# Mutating a nanobody against a Streptomyces DUF4440 protein

The surface covered by this nanobody, on a DUF4440 domain-containing protein from Streptomyces, centered on a helix bearing leucines and alanines among glutamates. Beside it lay strands with further acidic side chains and a loop near the N-terminus.

Target sequence: MTHSPTLPPAATPGEAPTVELAEAAWLEAMTAGPDPMRPLLHPECVVVHSPVGRIDGVDAFLEHTARMGRITEIEAFDVTVQRFDGVAIVSCLQEMHIVYIPDATPFVVQAAVTRVWVPDGDGWLLAHMQLARRQPPG

Starting nanobody: QVQLQESGGGLVQAGGSLRLSCVASGRTEFISLRVWFRQAPGKERKFVAAILKRTLLYAESVKGRFTISRDNAKNTVHLQMNSLKPEDTAVYYCHSRDFGRGGAYWGKGTQVTVSS

The two are predicted to dock like this:
Amino acid sequence: MTHSPTLPPAATPGEAPTVELAEAAWLEAMTAGPDPMRPLLHPECVVVHSPVGRIDGVDAFLEHTARMGRITEIEAFDVTVQRFDGVAIVSCLQEMHIVYIPDATPFVVQAAVTRVWVPDGDGWLLAHMQLARRQPPG
Amino acid sequence: QVQLQESGGGLVQAGGSLRLSCVASGRTEFISLRVWFRQAPGKERKFVAAILKRTLLYAESVKGRFTISRDNAKNTVHLQMNSLKPEDTAVYYCHSRDFGRGGAYWGKGTQVTVSS
Repeated sequence: MTHSPTLPPAATPGEAPTVELAEAAWLEAMTAGPDPMRPLLHPECVVVHSPVGRIDGVDAFLEHTARMGRITEIEAFDVTVQRFDGVAIVSCLQEMHIVYIPDATPFVVQAAVTRVWVPDGDGWLLAHMQLARRQPPG
Repeated sequence: QVQLQESGGGLVQAGGSLRLSCVASGRTEFISLRVWFRQAPGKERKFVAAILKRTLLYAESVKGRFTISRDNAKNTVHLQMNSLKPEDTAVYYCHSRDFGRGGAYWGKGTQVTVSS
């Protein structure tokens, strides 16, 4: 039996077939709001939301995000991706710009972030995230 | 409604360099994510690099050798590929996402062949 040349994988334009695309989709969803975030979250996702002092499930996290204001810009840097069977772990530094809803007060959150992604079909879902406020060096 | 066209592929000796370009045309004003993938014969399409605003992401196998950049005035994303190895041989595909309107677009690919 010769191995048939593999047909190119079907293009799956709306999917996030690599964890790097899942990361990009997540960062974009954060600036778009809770509705675009939800399909990227595993239903059992846990957010260790250290600046808020809470450990949130999906609904609590998304309710907090909706009440907080609007994230206008986010940058991740020093990004490291570790891959293991059944899981990918992304570690990064993150700068997030927020405008709070009632007063339109701008604020910048500096964080160190861990995101844990698990496979789901041909894509990835966010299963765990921890954010820790950081004081930039200096 | 967005068309992507890759260019800059070719045959190069190991250790050499190539610069790929991908021009976007059509309704491009909300394209936020620009991505390079590659596909070697008989293999799955694999992520190479992405740029989302100021965030840069690279596959581990290309970190330090490849640089993604964008020229917004020309709606073009580039992939500078240095220190090329035979294992970099693949068809390189440009991919772009419009998160606002939900669009996801692919180019037709450009062949890169790295000989020993």

All structures were models, and every effect on binding was predicted by scoring them rather than measured. Numbering is sequential along each chain and follows no antibody scheme. Residues belong to the nanobody unless marked as the target's. Each mutant was compared with the working design, the best up to that point.

## S32F

S32, in CDR1, only grazed target E28. With phenylalanine there, the mutant scored far below the starting design and could not be placed reliably on the target. The ring may have been too bulky for this edge of the interface.

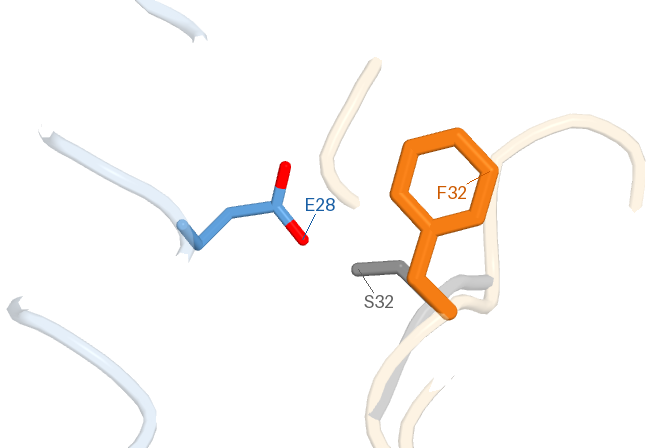
S32F near target E28, overlaid on the earlier pose, with the old side chain gray, the new one orange and the target blue. These views use one predicted model apiece and draw its polar contacts as dashes; the text follows the consensus of the predictions, so the two can differ.

## S32F/L57I/Y58L

The same mutation was combined with two in CDR2, where L57 lay against target E20 and V79 and Y58 brushed target E20. Predicted affinity decreased sharply, and no dependable binding mode emerged. Since S32F had done as much alone, the result said little about its companions.

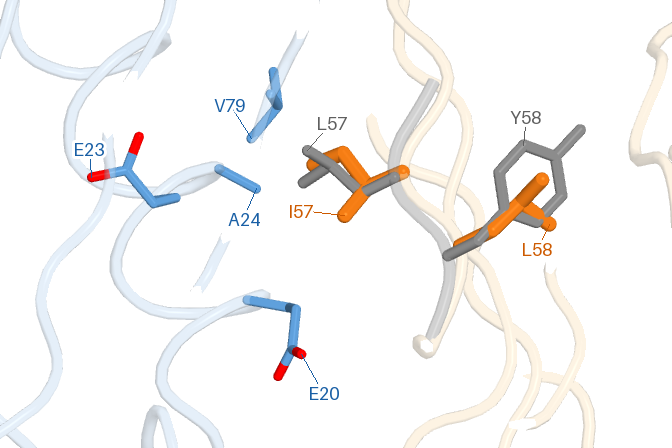
L57I and Y58L overlaid on the earlier pose, with target E20, E23, A24 and V79.

## R54K/F99L

R54 in CDR2 formed salt bridges with target E73, E75 and E95, while F99 in CDR3 rested on target A24, A25 and E28. The mutant was far inferior by the score, and its placement was uncertain. Lysine keeps the charge but may span several carboxylates less well than arginine, although that mutation was not tested alone.

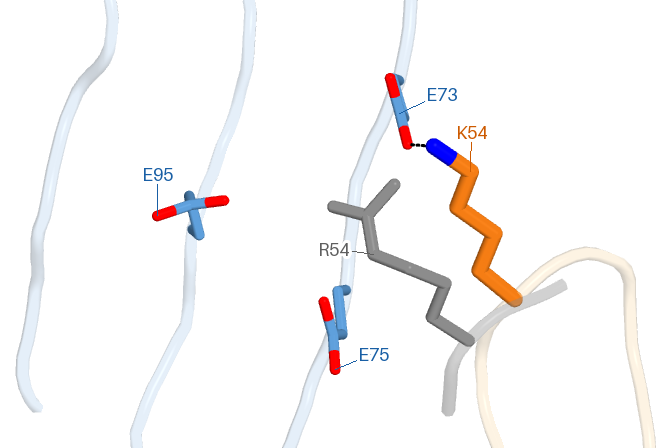
R54K beside target E73, E75 and E95.

## L52Y/F99L

Here F99L was paired with a mutation of CDR2 residue L52, which touched A24 and L27 on the target helix. Computed binding went down steeply, leaving the starting sequence as the working design. No trustworthy complex was available to show which mutation was responsible.

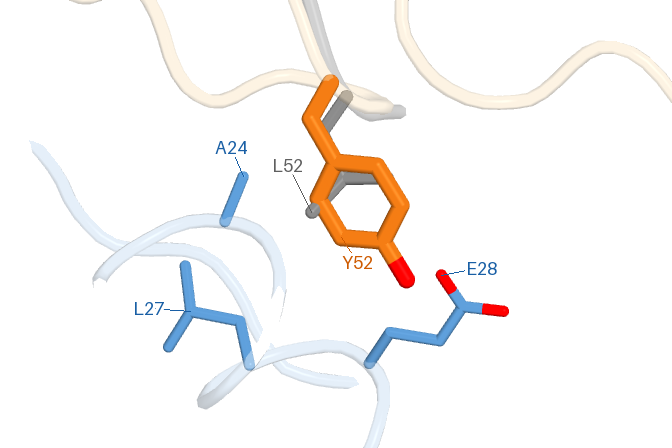
L52Y with target A24, L27 and E28.

## R97Q/F99L

F99L next accompanied a mutation of R97, which hydrogen-bonded from CDR3 to the backbone of target E15. This mutant scored above the start and became the working design.

The nanobody shifted: Q97 lost the hydrogen bond and merely skimmed target L21, while L99 kept the contacts with target A24, A25 and E28. These contacts did not explain the gain, but leucine was evidently acceptable at position 99 in this setting.

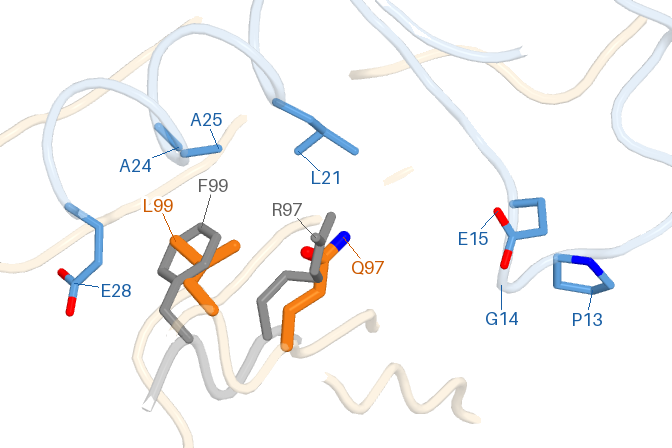
R97Q and F99L among target residues including E15, L21, A24, A25 and E28.

## R54Y/T55L/L56F

R54 still bridged the target's glutamate cluster. T55 sat against target L27 and A76 and hydrogen-bonded to the backbone of the latter, which L56 touched lightly. Predicted affinity decreased greatly, with no convincing complex. Removing a charge and a hydroxyl while adding bulk probably spoiled the fit of CDR2 against the strands.

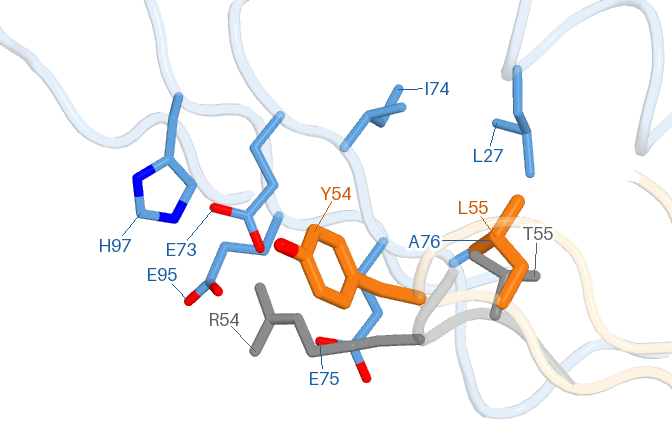
R54Y and T55L overlaid on the earlier pose, near target L27, E73, E75, A76 and E95.

## L52Y/K53R/A104E

In the working design, L52 contacted target A24, K53 formed a salt bridge with target E28, and A104 in CDR3 had no lasting partner. The mutant was superior by the score, and all three mutations were carried forward.

In a shifted pose, Y52 lay across target A24, L27 and E28, hydrogen-bonding to both the side chain and backbone of that glutamate. R53 retained the salt bridge, E104 grazed target A10, and L99 lost contact with target A25. The tyrosine's bonds plausibly helped, though no mutation was isolated. Given the result for L52Y/F99L, any benefit apparently depended on the surrounding sequence.

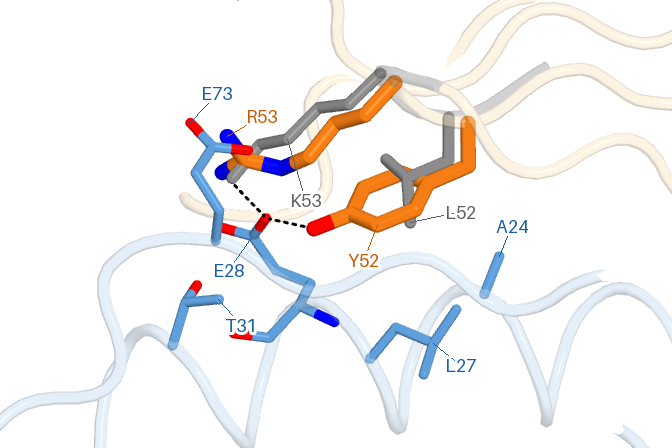
L52Y and K53R with target A24, L27, E28, T31 and E73.

## R54G/L57P/Y58D

R54 now paired with target E75, L57 rested on target E20 and V79, and Y58 made marginal contact with target E20. The mutant scored far below the working design and lacked a reliable placement. Glycine and proline may have disturbed the CDR2 backbone, while losing arginine and gaining aspartate probably suited the acidic surface poorly.

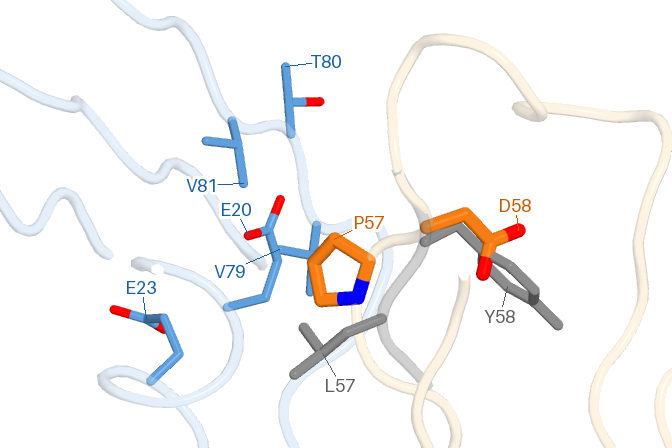
L57P and Y58D overlaid on the earlier pose, near target E20, E23 and V79.

## L33P/Y52F

L33 in CDR1 touched target A24, and Y52 supplied the hydrogen bonds to target E28. Computed binding went down markedly, and no credible pose was found. Proline could have distorted CDR1, and phenylalanine lacks the bonding hydroxyl, but their effects could not be separated here.

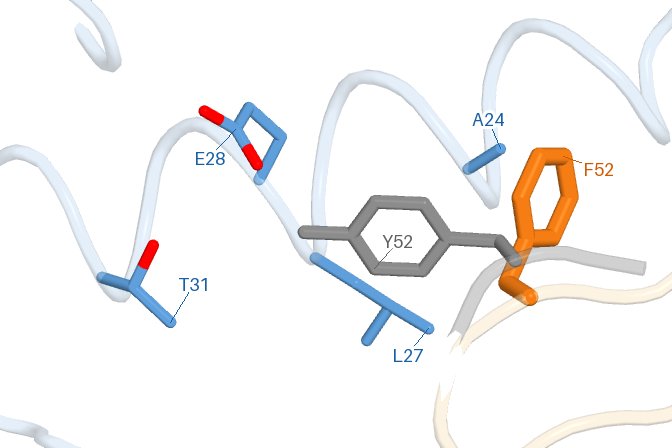
Y52F overlaid on the earlier pose, with target A24, L27, E28 and T31.

## R54H/T55H

Histidines replaced R54, the salt-bridge partner of target E75, and T55, which met target L27 and A76. The result was far inferior by the score, with an unresolved binding mode. Histidine is mostly neutral, shorter than arginine and larger than threonine, so it probably filled neither role.

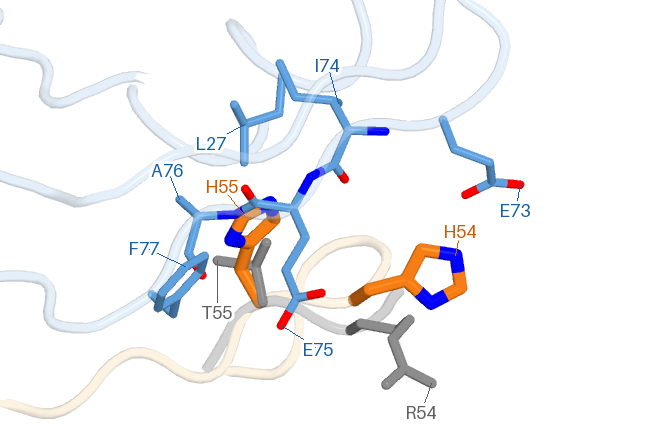
R54H and T55H overlaid on the earlier pose, near target L27, E73, E75 and A76.

## L57Y

L57, lying against target E20 and V79, was changed alone to tyrosine. Predicted affinity increased, and the mutant became the working design.

Y57 kept those contacts and also reached target E23 and A24. As the pose adjusted, L33 gained contact with target L21 and L99 recovered target A25. The broad ring probably filled the space between the helix and target V79 more completely.

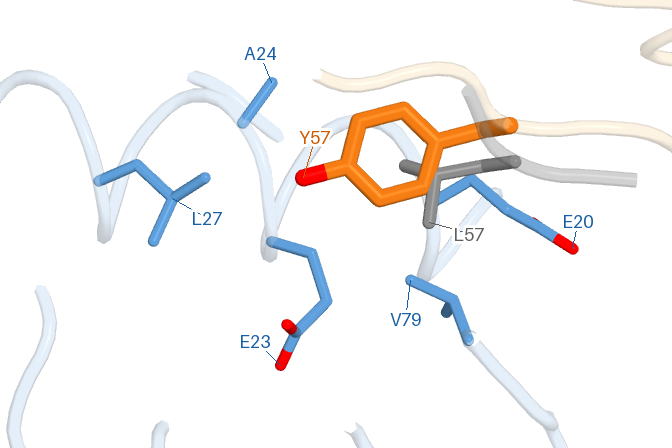
L57Y among target E20, E23, A24, L27 and V79.

## T55V/E104I

T55 still touched target L27 and bonded to the backbone of target A76, whereas E104 had no persistent contact. The mutant scored below the working design.

V55 stayed against target A76 but lost the hydrogen bond and the contact with target L27. Elsewhere, R54 no longer packed against target E75, Y57 left target A24, and framework K63 lost its hydrogen bond to the backbone of target V79. Valine resembles threonine in shape, so the missing hydroxyl was the likelier cause, especially as I104 also stayed clear of the target.

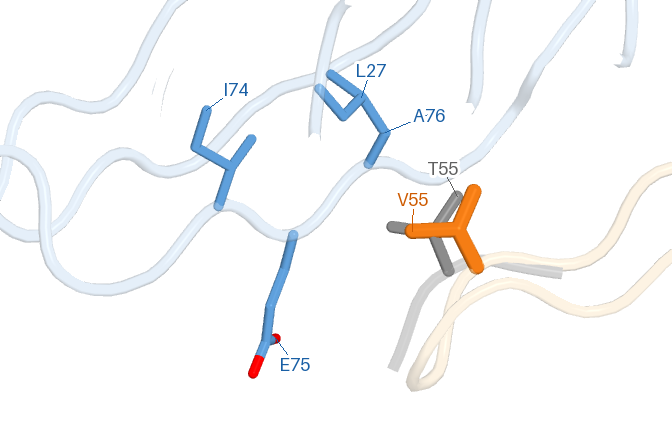
T55V beside target L27, I74, E75 and A76.

## Y52F

This mutation removed only the hydroxyl through which Y52 bonded to target E28. Computed binding went down sharply. F52 still covered target A24, L27 and E28, but the hydrogen bonds were gone. This clean comparison suggested that they accounted for much of the tyrosine's value.

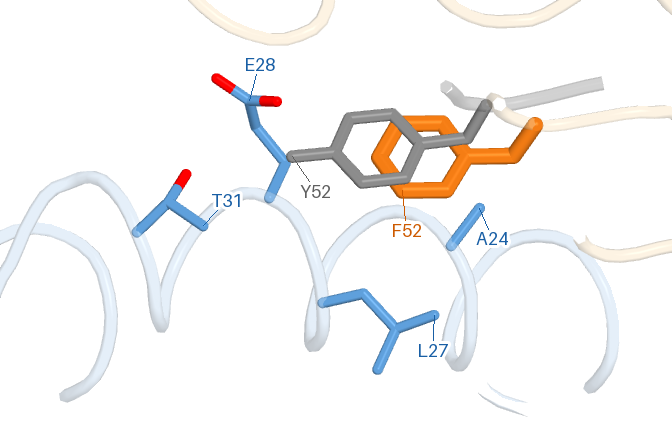
Y52F against target A24, L27, E28 and T31.

## L33Y/L99G/G102S

L33 met target L21 and A24, L99 met target A24, A25 and E28, and G102 in CDR3 had no regular partner. Predicted affinity decreased steeply, and the complex could not be modelled with confidence. Crowding at position 33 or the loss of the side chain at 99 may have disrupted packing along the helix.

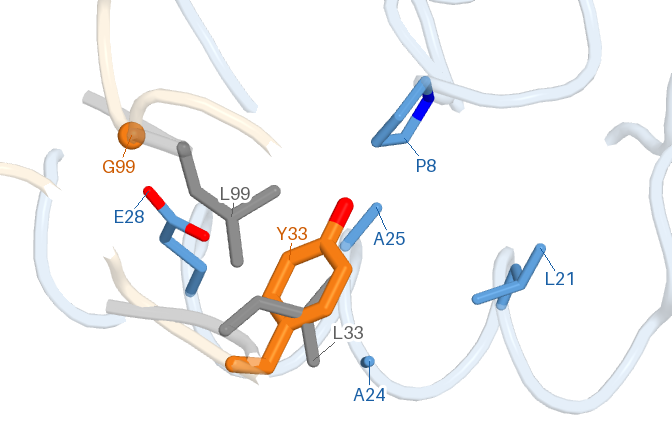
L33Y and L99G with target P8, L21, A24, A25 and E28.

## Y57K

Lysine replaced the ring that spanned target E20, E23, A24 and V79. The mutant was far inferior by the score and had no well-defined pose. Despite the nearby glutamates, this site appeared to favor broad packing over positive charge, consistent with tyrosine outscoring leucine.

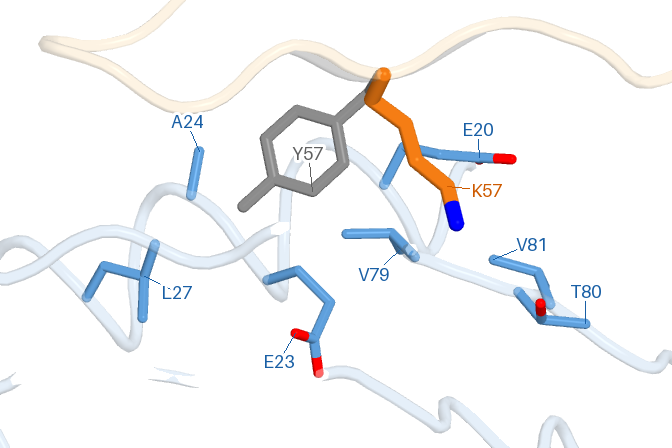
Y57K overlaid on the earlier pose, near target E20, E23, A24 and V79.

## R53S/L56S/G102I

R53 was paired with target E28, L56 brushed target V79, and G102 made no stable contact. The mutant scored far below the working design, without a dependable placement. Loss of the salt bridge was one possible cause, and reduced CDR3 flexibility another.

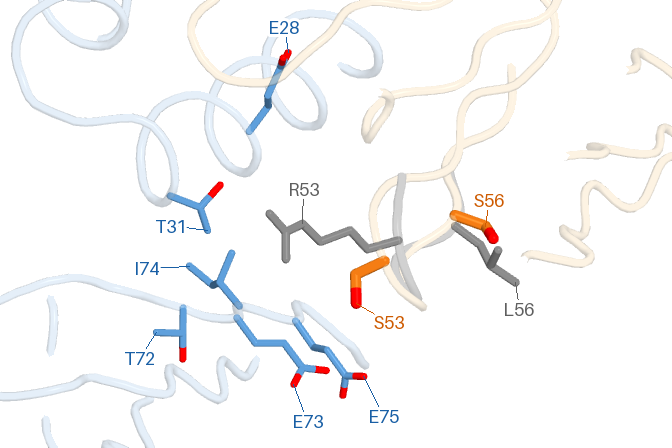
R53S and L56S near target E28, T31, E73 and E75.

## T55Q

T55, tucked against target L27 and A76, became glutamine. Computed binding went down greatly, and no reliable pose remained. Glutamine can form hydrogen bonds but may have been too long. Together with the valine, leucine and histidine mutants, this suggested a need for both small size and a hydroxyl.

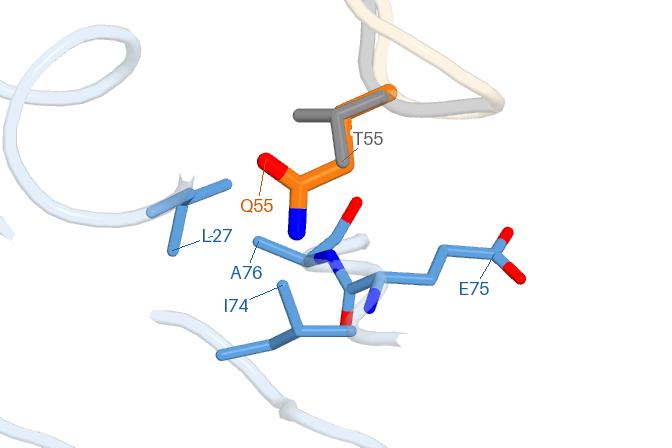
T55Q overlaid on the earlier pose, with target L27, I74, E75 and A76.

## R53F

R53, the salt-bridge partner of target E28, was changed alone to phenylalanine. Predicted affinity decreased sharply, and the binding mode became uncertain. As with the serine mutant, the result was consistent with a need for positive charge here.

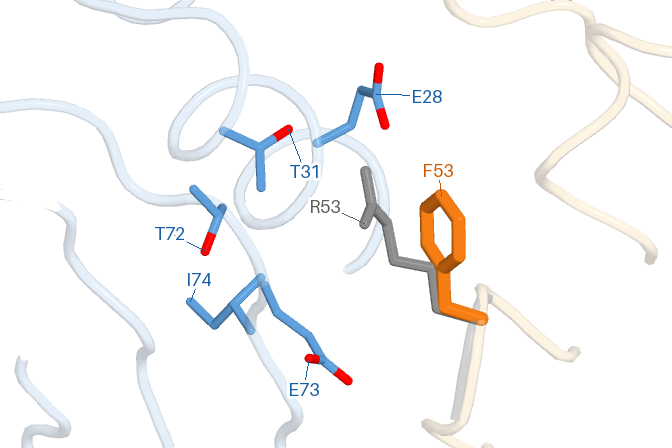
R53F near target E28, T31, T72, E73 and I74.

## The final design and the target's preferences

The best design overall carried L52Y/K53R/L57Y/R97Q/F99L/A104E. It scored far above the start, and its interface was predicted with confidence.

Final nanobody: QVQLQESGGGLVQAGGSLRLSCVASGRTEFISLRVWFRQAPGKERKFVAAIYRRTLYYAESVKGRFTISRDNAKNTVHLQMNSLKPEDTAVYYCHSQDLGRGGEYWGKGTQVTVSS

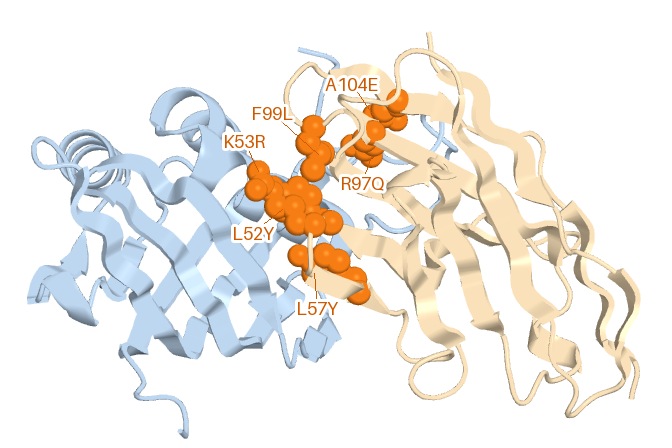
The final complex, with the target pale blue, the nanobody pale orange and the mutated side chains as orange spheres.

The predictions favored a nonpolar cover for target L21, A24 and A25, supplied by L33, L99 and framework V35 and F37. Other framework contacts, from R45, F47, K63 and W106, were present throughout both the starting and final models, but no framework position was varied.

The clearest preferences lay in CDR2: tyrosine at 52 to hydrogen-bond with target E28, a positive side chain at 53 for the same glutamate, arginine at 54 facing target E73 and E75, threonine at 55 for the backbone of target A76, and tyrosine at 57 between the helix and target V79. The predictions argued against phenylalanine at 32, lysine at 57, and removing the hydroxyls at 52 and 55 or the charges at 53 and 54. Prolines at 33 and 57 and glycine at 99 also appeared unfavorable, though only in combination with other mutations.